# Side-chain substitutions in a minibinder against a MIP18 family-like protein

The site on this MIP18 family-like domain-containing protein from Paenibacillaceae posed a mixed chemical problem. Its loops and helices placed nonpolar side chains among acidic residues and arginines, so a binder had to cover hydrophobic surface while accommodating charges of both signs.

Target sequence: MNLEDRILTALEEVLDPEVGVNIVDLGLVYEVSADENGKVKIEMTLTIPECPLADEIVEQVKKTVSQLPGVKEVDVRLVWEPRWTPARMNDRAREEIRARMSAVE

Starting binder, a helical design of 88 residues: PREIFNTLRRRIRAIRRSISSRVRRRIKNRALNFLDRELNRLERRGELTERIEEDVLILLFIVVLKHPNDPLIYELFKDFKEYLKRRQ

Co-folded model of the target and the binder:
């Protein structure tokens, strides 16, 4: 498994703290690249543009990826194009959210 | 289904007009503006109505999760959820 695949797998441990679903399943990770020197670039977005928690998610991404063998530097860039929509979620995220919506009385 | 989207738009815009706190207004307005624009885009597509309606419900739910103490946003979500439930 190459470094980029290991990064994506590790990012499944990073949750959107308000939604409670990981950022990969939500479809928030748009690009992952790693060069031969271990410099990692990640492009990602958020479900809805809001300032207070963006820094927390970005910091958790940096922390999680920096711990992987072969990673020397992590650059995380928040992007707003293309826009996130629920259609970007995979089936796991959609089922999780559907179940939680059904539990609301 | 077109009338429910129009009702959602009117209620979203009413919530935006009712926001008084300057700090919370900026954050909440970003979420409500995003939702308003997505409703307009999704209605234009028309052809995938059930999936589009679920995506709207999911967007409303995410806004609820990000503003858990706003009873107007919560009530909007519950009303739309009940509407969709009755149509099955």

Every structure was computed, and each binding outcome was inferred from those models rather than measured. Each design was compared with the reference, meaning the best design up to that point. Target residues are always labelled as such, and all others belong to the binder.

## 1. N6D

N6D did not move predicted binding. Neither the asparagine nor the aspartate at this helix 1 position made steady contact with the target, which probably explained why the added charge was tolerated. The starting design remained the reference.

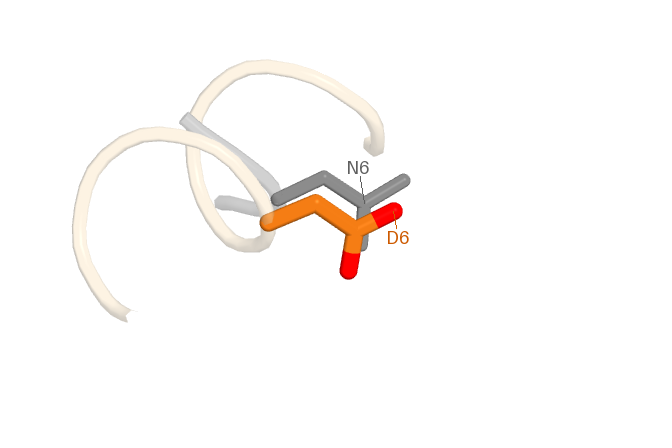
N6D, with the old side chain gray and the new one orange; target residues, blue in close-ups, are too distant to appear here. These views use one predicted model apiece and draw its polar contacts as dashes; the text goes by what most predictions agree on, which may be fewer bonds.

## 2. L39F

With L39F introduced, predicted affinity rose. Neither side chain at this helix 2 position touched the target steadily, so direct contacts did not explain the gain. The larger aromatic ring may have altered packing within the binder. L39F was carried forward in the new reference.

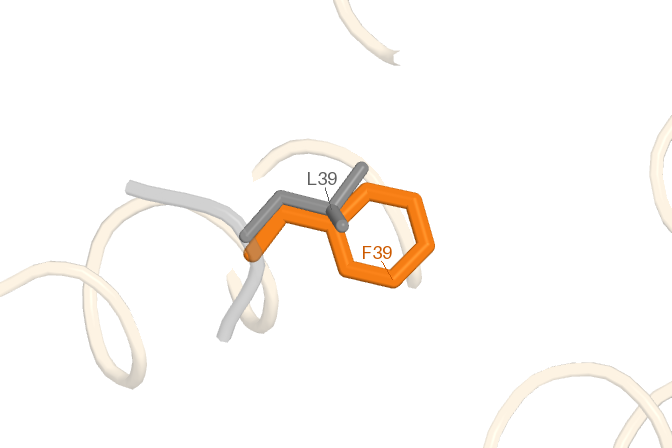
L39F, with no target residue near enough to be drawn.

## 3. D55H

For D55H, the predicted outcome was a large loss of affinity. On helix 3, D55 had rested against target P86 and formed a salt bridge with target R94. Histidine kept the proline contact but lost the bridge, and binder R51 no longer packed against that arginine. The missing negative charge was the likely cause, and D55 was retained.

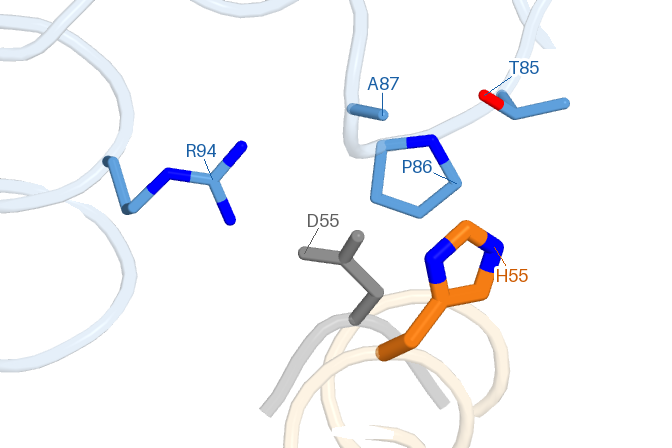
D55H with target T85, P86, A87 and R94.

## 4. H67F

Relative to the reference, H67F lowered the modelled affinity. This loop position had no steady target contact with either ring, although binder R30 gained a contact with target E50. These contacts did not account for the loss, and the substitution was dropped.

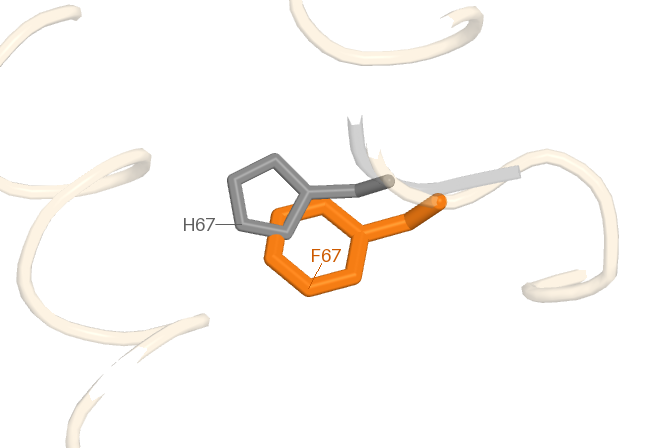
H67F, with no target residue within drawing range.

## 5. E38R

The E38R variant was predicted to bind more weakly than the reference. On helix 2, E38 had formed a salt bridge with target R83. The new arginine lay against that residue and hydrogen-bonded to the backbone of target W84, but brought two positive charges together. Trading attraction for repulsion probably outweighed the added bond, and E38 stayed.

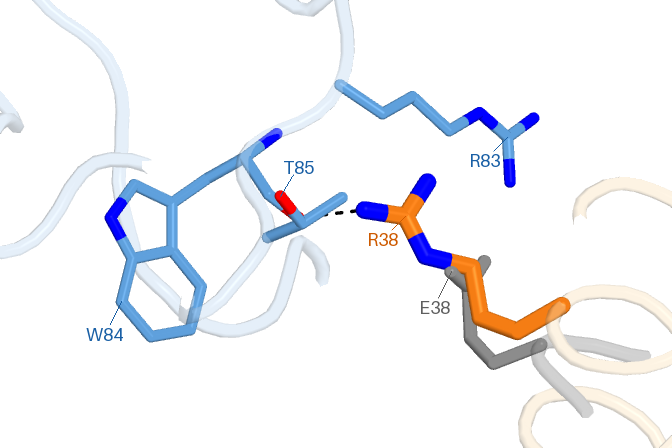
E38R with target R83, W84 and T85.

## 6. K66Y

K66Y impaired predicted binding. K66, on helix 3, had formed salt bridges with target D16 and E18 while packing against target E18 and I48. Tyrosine preserved that packing, reached target C51 and P52, and hydrogen-bonded to target D16; binder R30 also met target E50. Broader contact by a neutral ring apparently could not replace a positive charge beside the acidic pair, and K66 was kept.

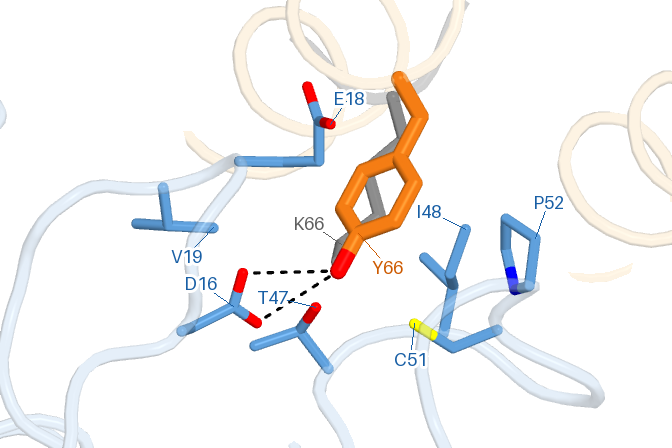
K66Y with target D16, E18, V19, T47, I48, C51 and P52.

## 7. Y74D

With Y74D introduced, computed affinity fell sharply. Y74, on helix 4, had lain against target V104, whereas the short aspartate found no steady partner. Elsewhere, binder R30 touched target E50, and binder R37 approached the like-charged target R83. Loss of aromatic cover for the valine plausibly contributed, and Y74 was retained.

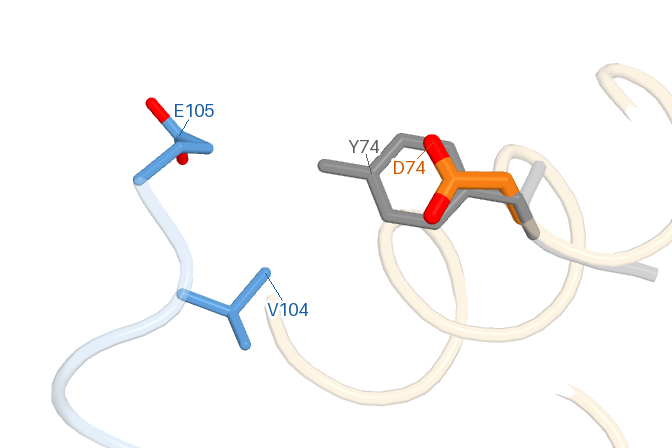
Y74D with target V104 and E105.

## 8. D55R

For D55R, the prediction was a large loss of affinity. Arginine only grazed target P86 and A87 and could not reproduce the aspartate's salt bridge with target R94. Binder E54 also lost its bridge to that residue, and binder R51 lost contact with it. Reversing one charge thus appeared to disrupt the surrounding network, and the reference stood.

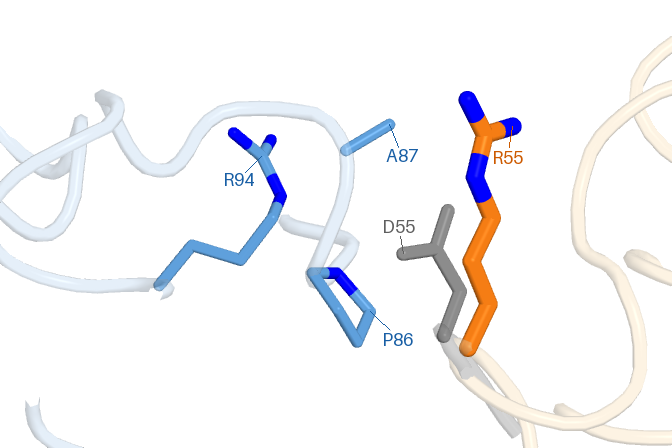
D55R with target P86, A87 and R94.

## 9. I58S

Compared with the reference, I58S lowered predicted affinity. From helix 3, I58 had nestled among target P86, M89, I97 and M101, which serine scarcely reached. Binder E54 lost its bridge to target R94, and binder F61 its contact with target I97. A small polar side chain probably left this hydrophobic patch underfilled, and I58 stayed.

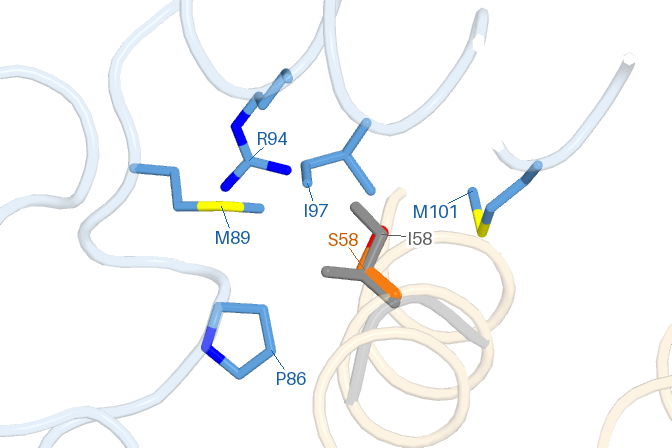
I58S with target P86, M89, R94, I97 and M101.

## 10. L65H

The L65H variant was modelled as binding far more weakly than the reference. L65, on helix 3, had packed against target R100, while histidine lay against target E18 instead. Leucine may have suited the aliphatic stretch of the arginine side chain better than a polar ring did. The substitution was not adopted.

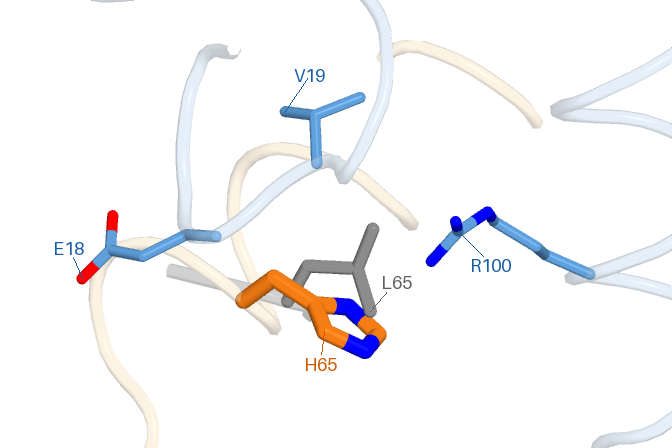
L65H with target E18, V19 and R100.

## 11. L42E

L42E weakened predicted binding. On helix 2, L42 had contacted target T85, but glutamate made no steady contact with the target. The cost may have come from that lost packing or from placing a charge in nonpolar surroundings. A new contact between binder F34 and target T85 did not compensate, and L42 was kept.

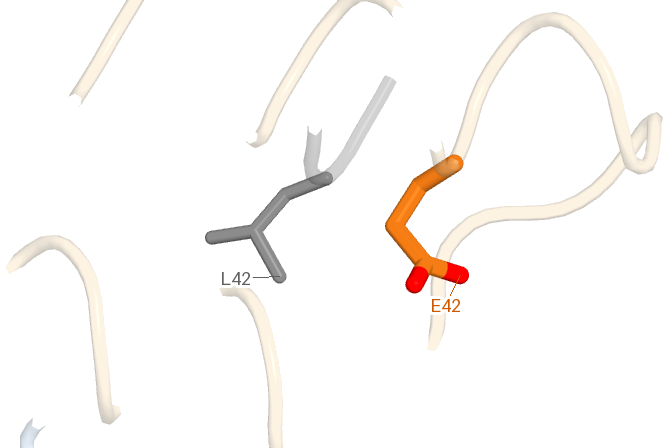
L42E, with the old binder superposed on the new pose and no target residue close enough to draw.

## 12. I52D

With I52D introduced, expected affinity fell. Neither residue at this helix 3 position engaged the target steadily, yet the interface shifted. Binder I58 lost contact with target P86, binder F34 met target W84, and binder R37 neared the positive target R83. The aspartate may have acted indirectly by disturbing the binder's own packing, and it was not carried forward.

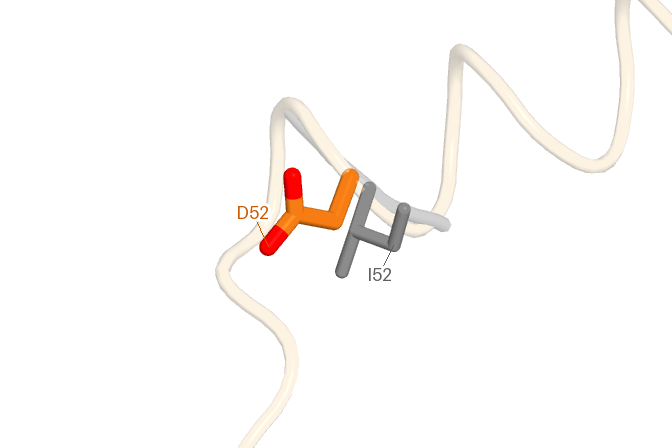
I52D, with no target residue near enough to appear.

## 13. D55L

For D55L, the predicted outcome was a loss of affinity. Leucine packed against target P86 and A87, and binder K66 gained a hydrogen bond to target T47. However, target R94 lost its salt bridges with binder positions 54 and 55 and its packing with binder R51.

The penalty was smaller than with histidine or arginine, perhaps because of the added nonpolar contact. All three replacements nevertheless pointed to a need for the carboxylate, and D55 stayed.

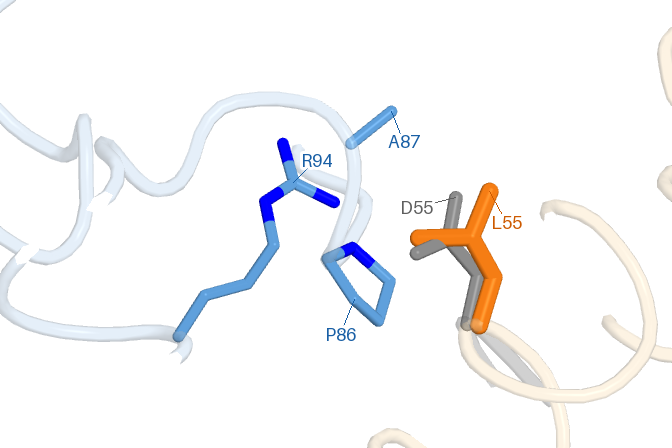
D55L with target P86, A87 and R94.

## 14. I58W

Relative to the reference, I58W greatly lowered modelled affinity. Tryptophan retained the contacts with target P86, M89, I97 and M101 and extended to target R94 and R98, but binder E54 lost its bridge to target R94. The bulky ring may have crowded that charge pair. Together with I58S, this suggested a patch suited to a medium-sized hydrophobic residue, and I58 was retained.

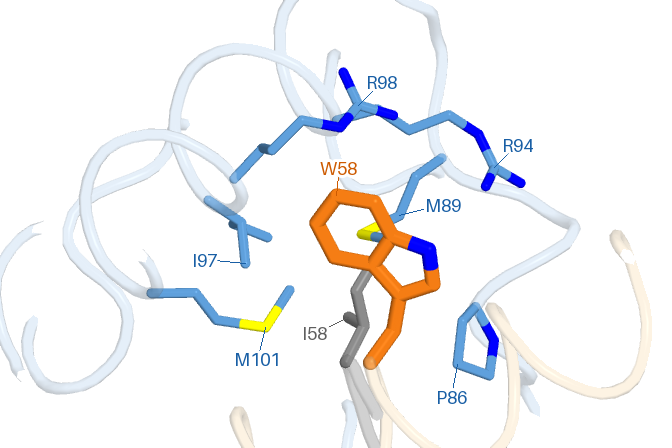
I58W with target P86, M89, R94, I97, R98 and M101.

## 15. L65K

The L65K variant had weaker predicted binding than the reference. Like histidine, lysine gave up target R100 for target E18, and it formed no salt bridge there despite its complementary charge. Both results were consistent with a preference for nonpolar contact with the arginine, and L65 stayed.

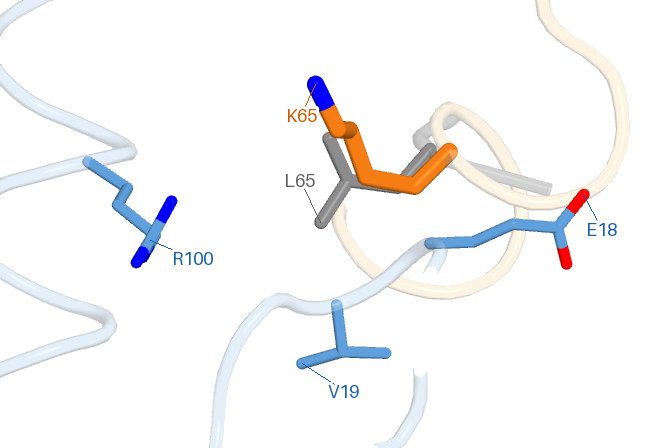
L65K with target E18, V19 and R100.

## 16. E38D

E38D impaired computed binding. Aspartate kept the salt bridge with target R83, while binder F34 gained contact with that arginine and binder R30 with target E50. The contacts offered no clear explanation, although the shorter side chain may have constrained the geometry of the pair. Charge alone seemed insufficient, and E38 was kept.

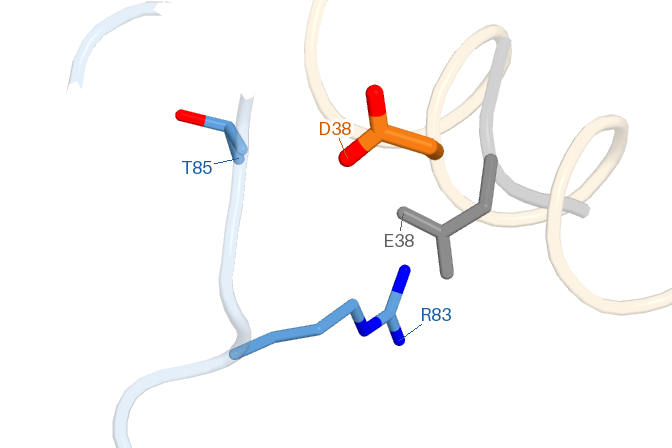
E38D with target R83 and T85.

## 17. R41I

With R41I introduced, predicted affinity held steady. R41, on helix 2, had lain against the like-charged target R83, whereas isoleucine had no steady target contact. Relief of repulsion may have offset the lost packing, or neither may have mattered much. The reference was unchanged.

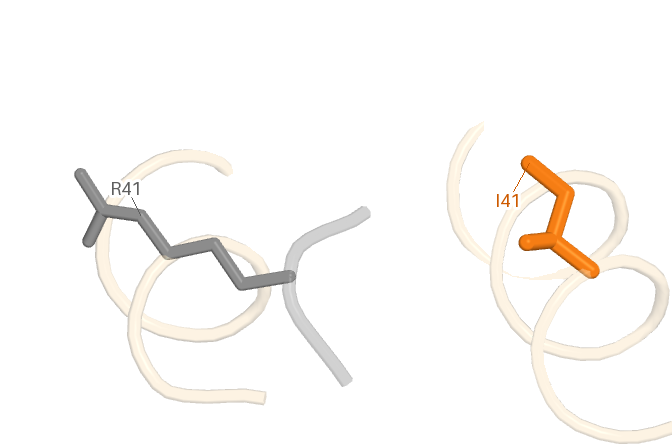
R41I, with the old binder overlaid on the new pose and no target residue within drawing range.

## 18. V63Y

For V63Y, the predicted outcome was a gain of affinity. Both valine and tyrosine at this helix 3 position packed against target I48, so the gain involved no new partner for this residue. The broader aromatic ring may have covered the isoleucine more fully. V63Y joined L39F in the new reference.

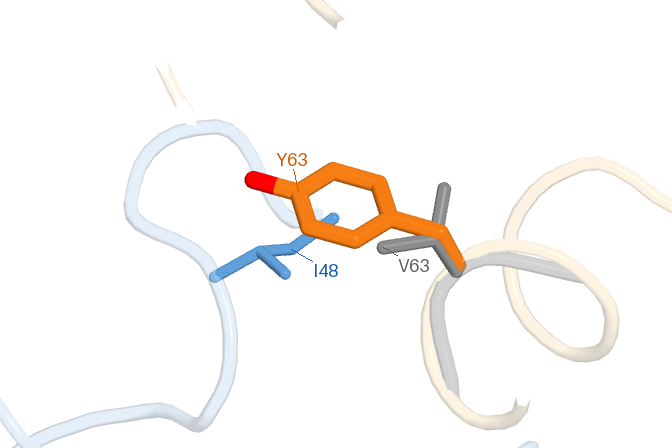
V63Y with target I48.

## 19. H67F

Against the reference now carrying Y63, H67F greatly lowered predicted affinity. Histidine had only brushed target I48, whereas phenylalanine packed against it. Binder I58 gained contact with target R94, and binder K81 a hydrogen bond to the backbone of target M101.

On helix 1, however, F5 lost its contacts with target T85 and P86, and binder R9 lost its hydrogen bond to the backbone of target T47. The added ring may have shifted the binder at the expense of that helix, and H67 was retained.

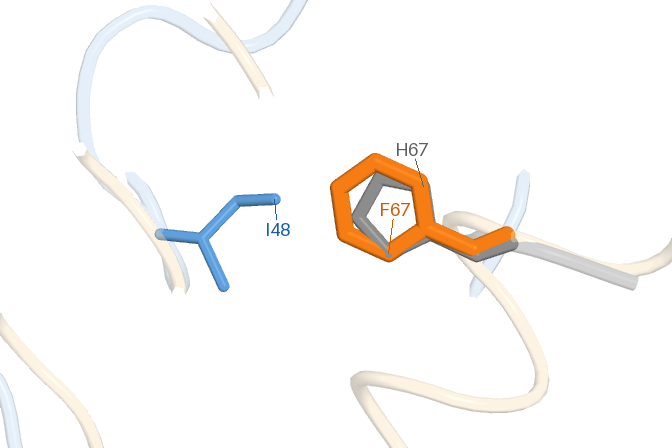
H67F with target I48.

## The final design

The best design combined L39F and V63Y. It was predicted to bind far better than the starting design, and its interface was modelled with confidence.

Final sequence: PREIFNTLRRRIRAIRRSISSRVRRRIKNRALNFLDREFNRLERRGELTERIEEDVLILLFIYVLKHPNDPLIYELFKDFKEYLKRRQ

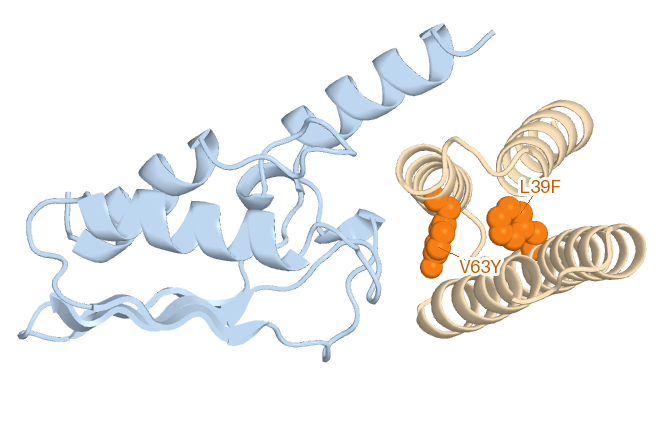
The final complex, with the target pale blue, the binder pale orange and the substituted side chains F39 and Y63 as orange spheres.

## What the predictions favored

Helix 3 carried most of the interface. The predictions favored a medium-sized hydrophobic residue at binder position 58 against target P86, M89, I97 and M101, with binder L57, L59 and F61 packing alongside. They also favored leucine at 65 near target V19 and R100, and tyrosine at 63 against target I48. Complementary charges flanked this nonpolar surface: binder D55 paired with target R94, binder E54 with target R94 and R98, and binder K66 with target D16 and E18.

Beyond helix 3, the models favored tyrosine at 74 against target V104 and phenylalanine at 39 without direct target contact. Binder F5 and R9 engaged the target from helix 1, although neither was varied. Binder E38, L42 and I52 were preferred to their replacements, even though none contacted the target steadily in the final complex.

The predictions disfavored removing the charge at 55 or 66, serine or tryptophan at 58, phenylalanine at 67, and the polar or charged replacements tried at 42, 52, 65 and 74. Overall, they favored close nonpolar fit with the flanking salt bridges intact over extra contacts gained at the expense of those bridges.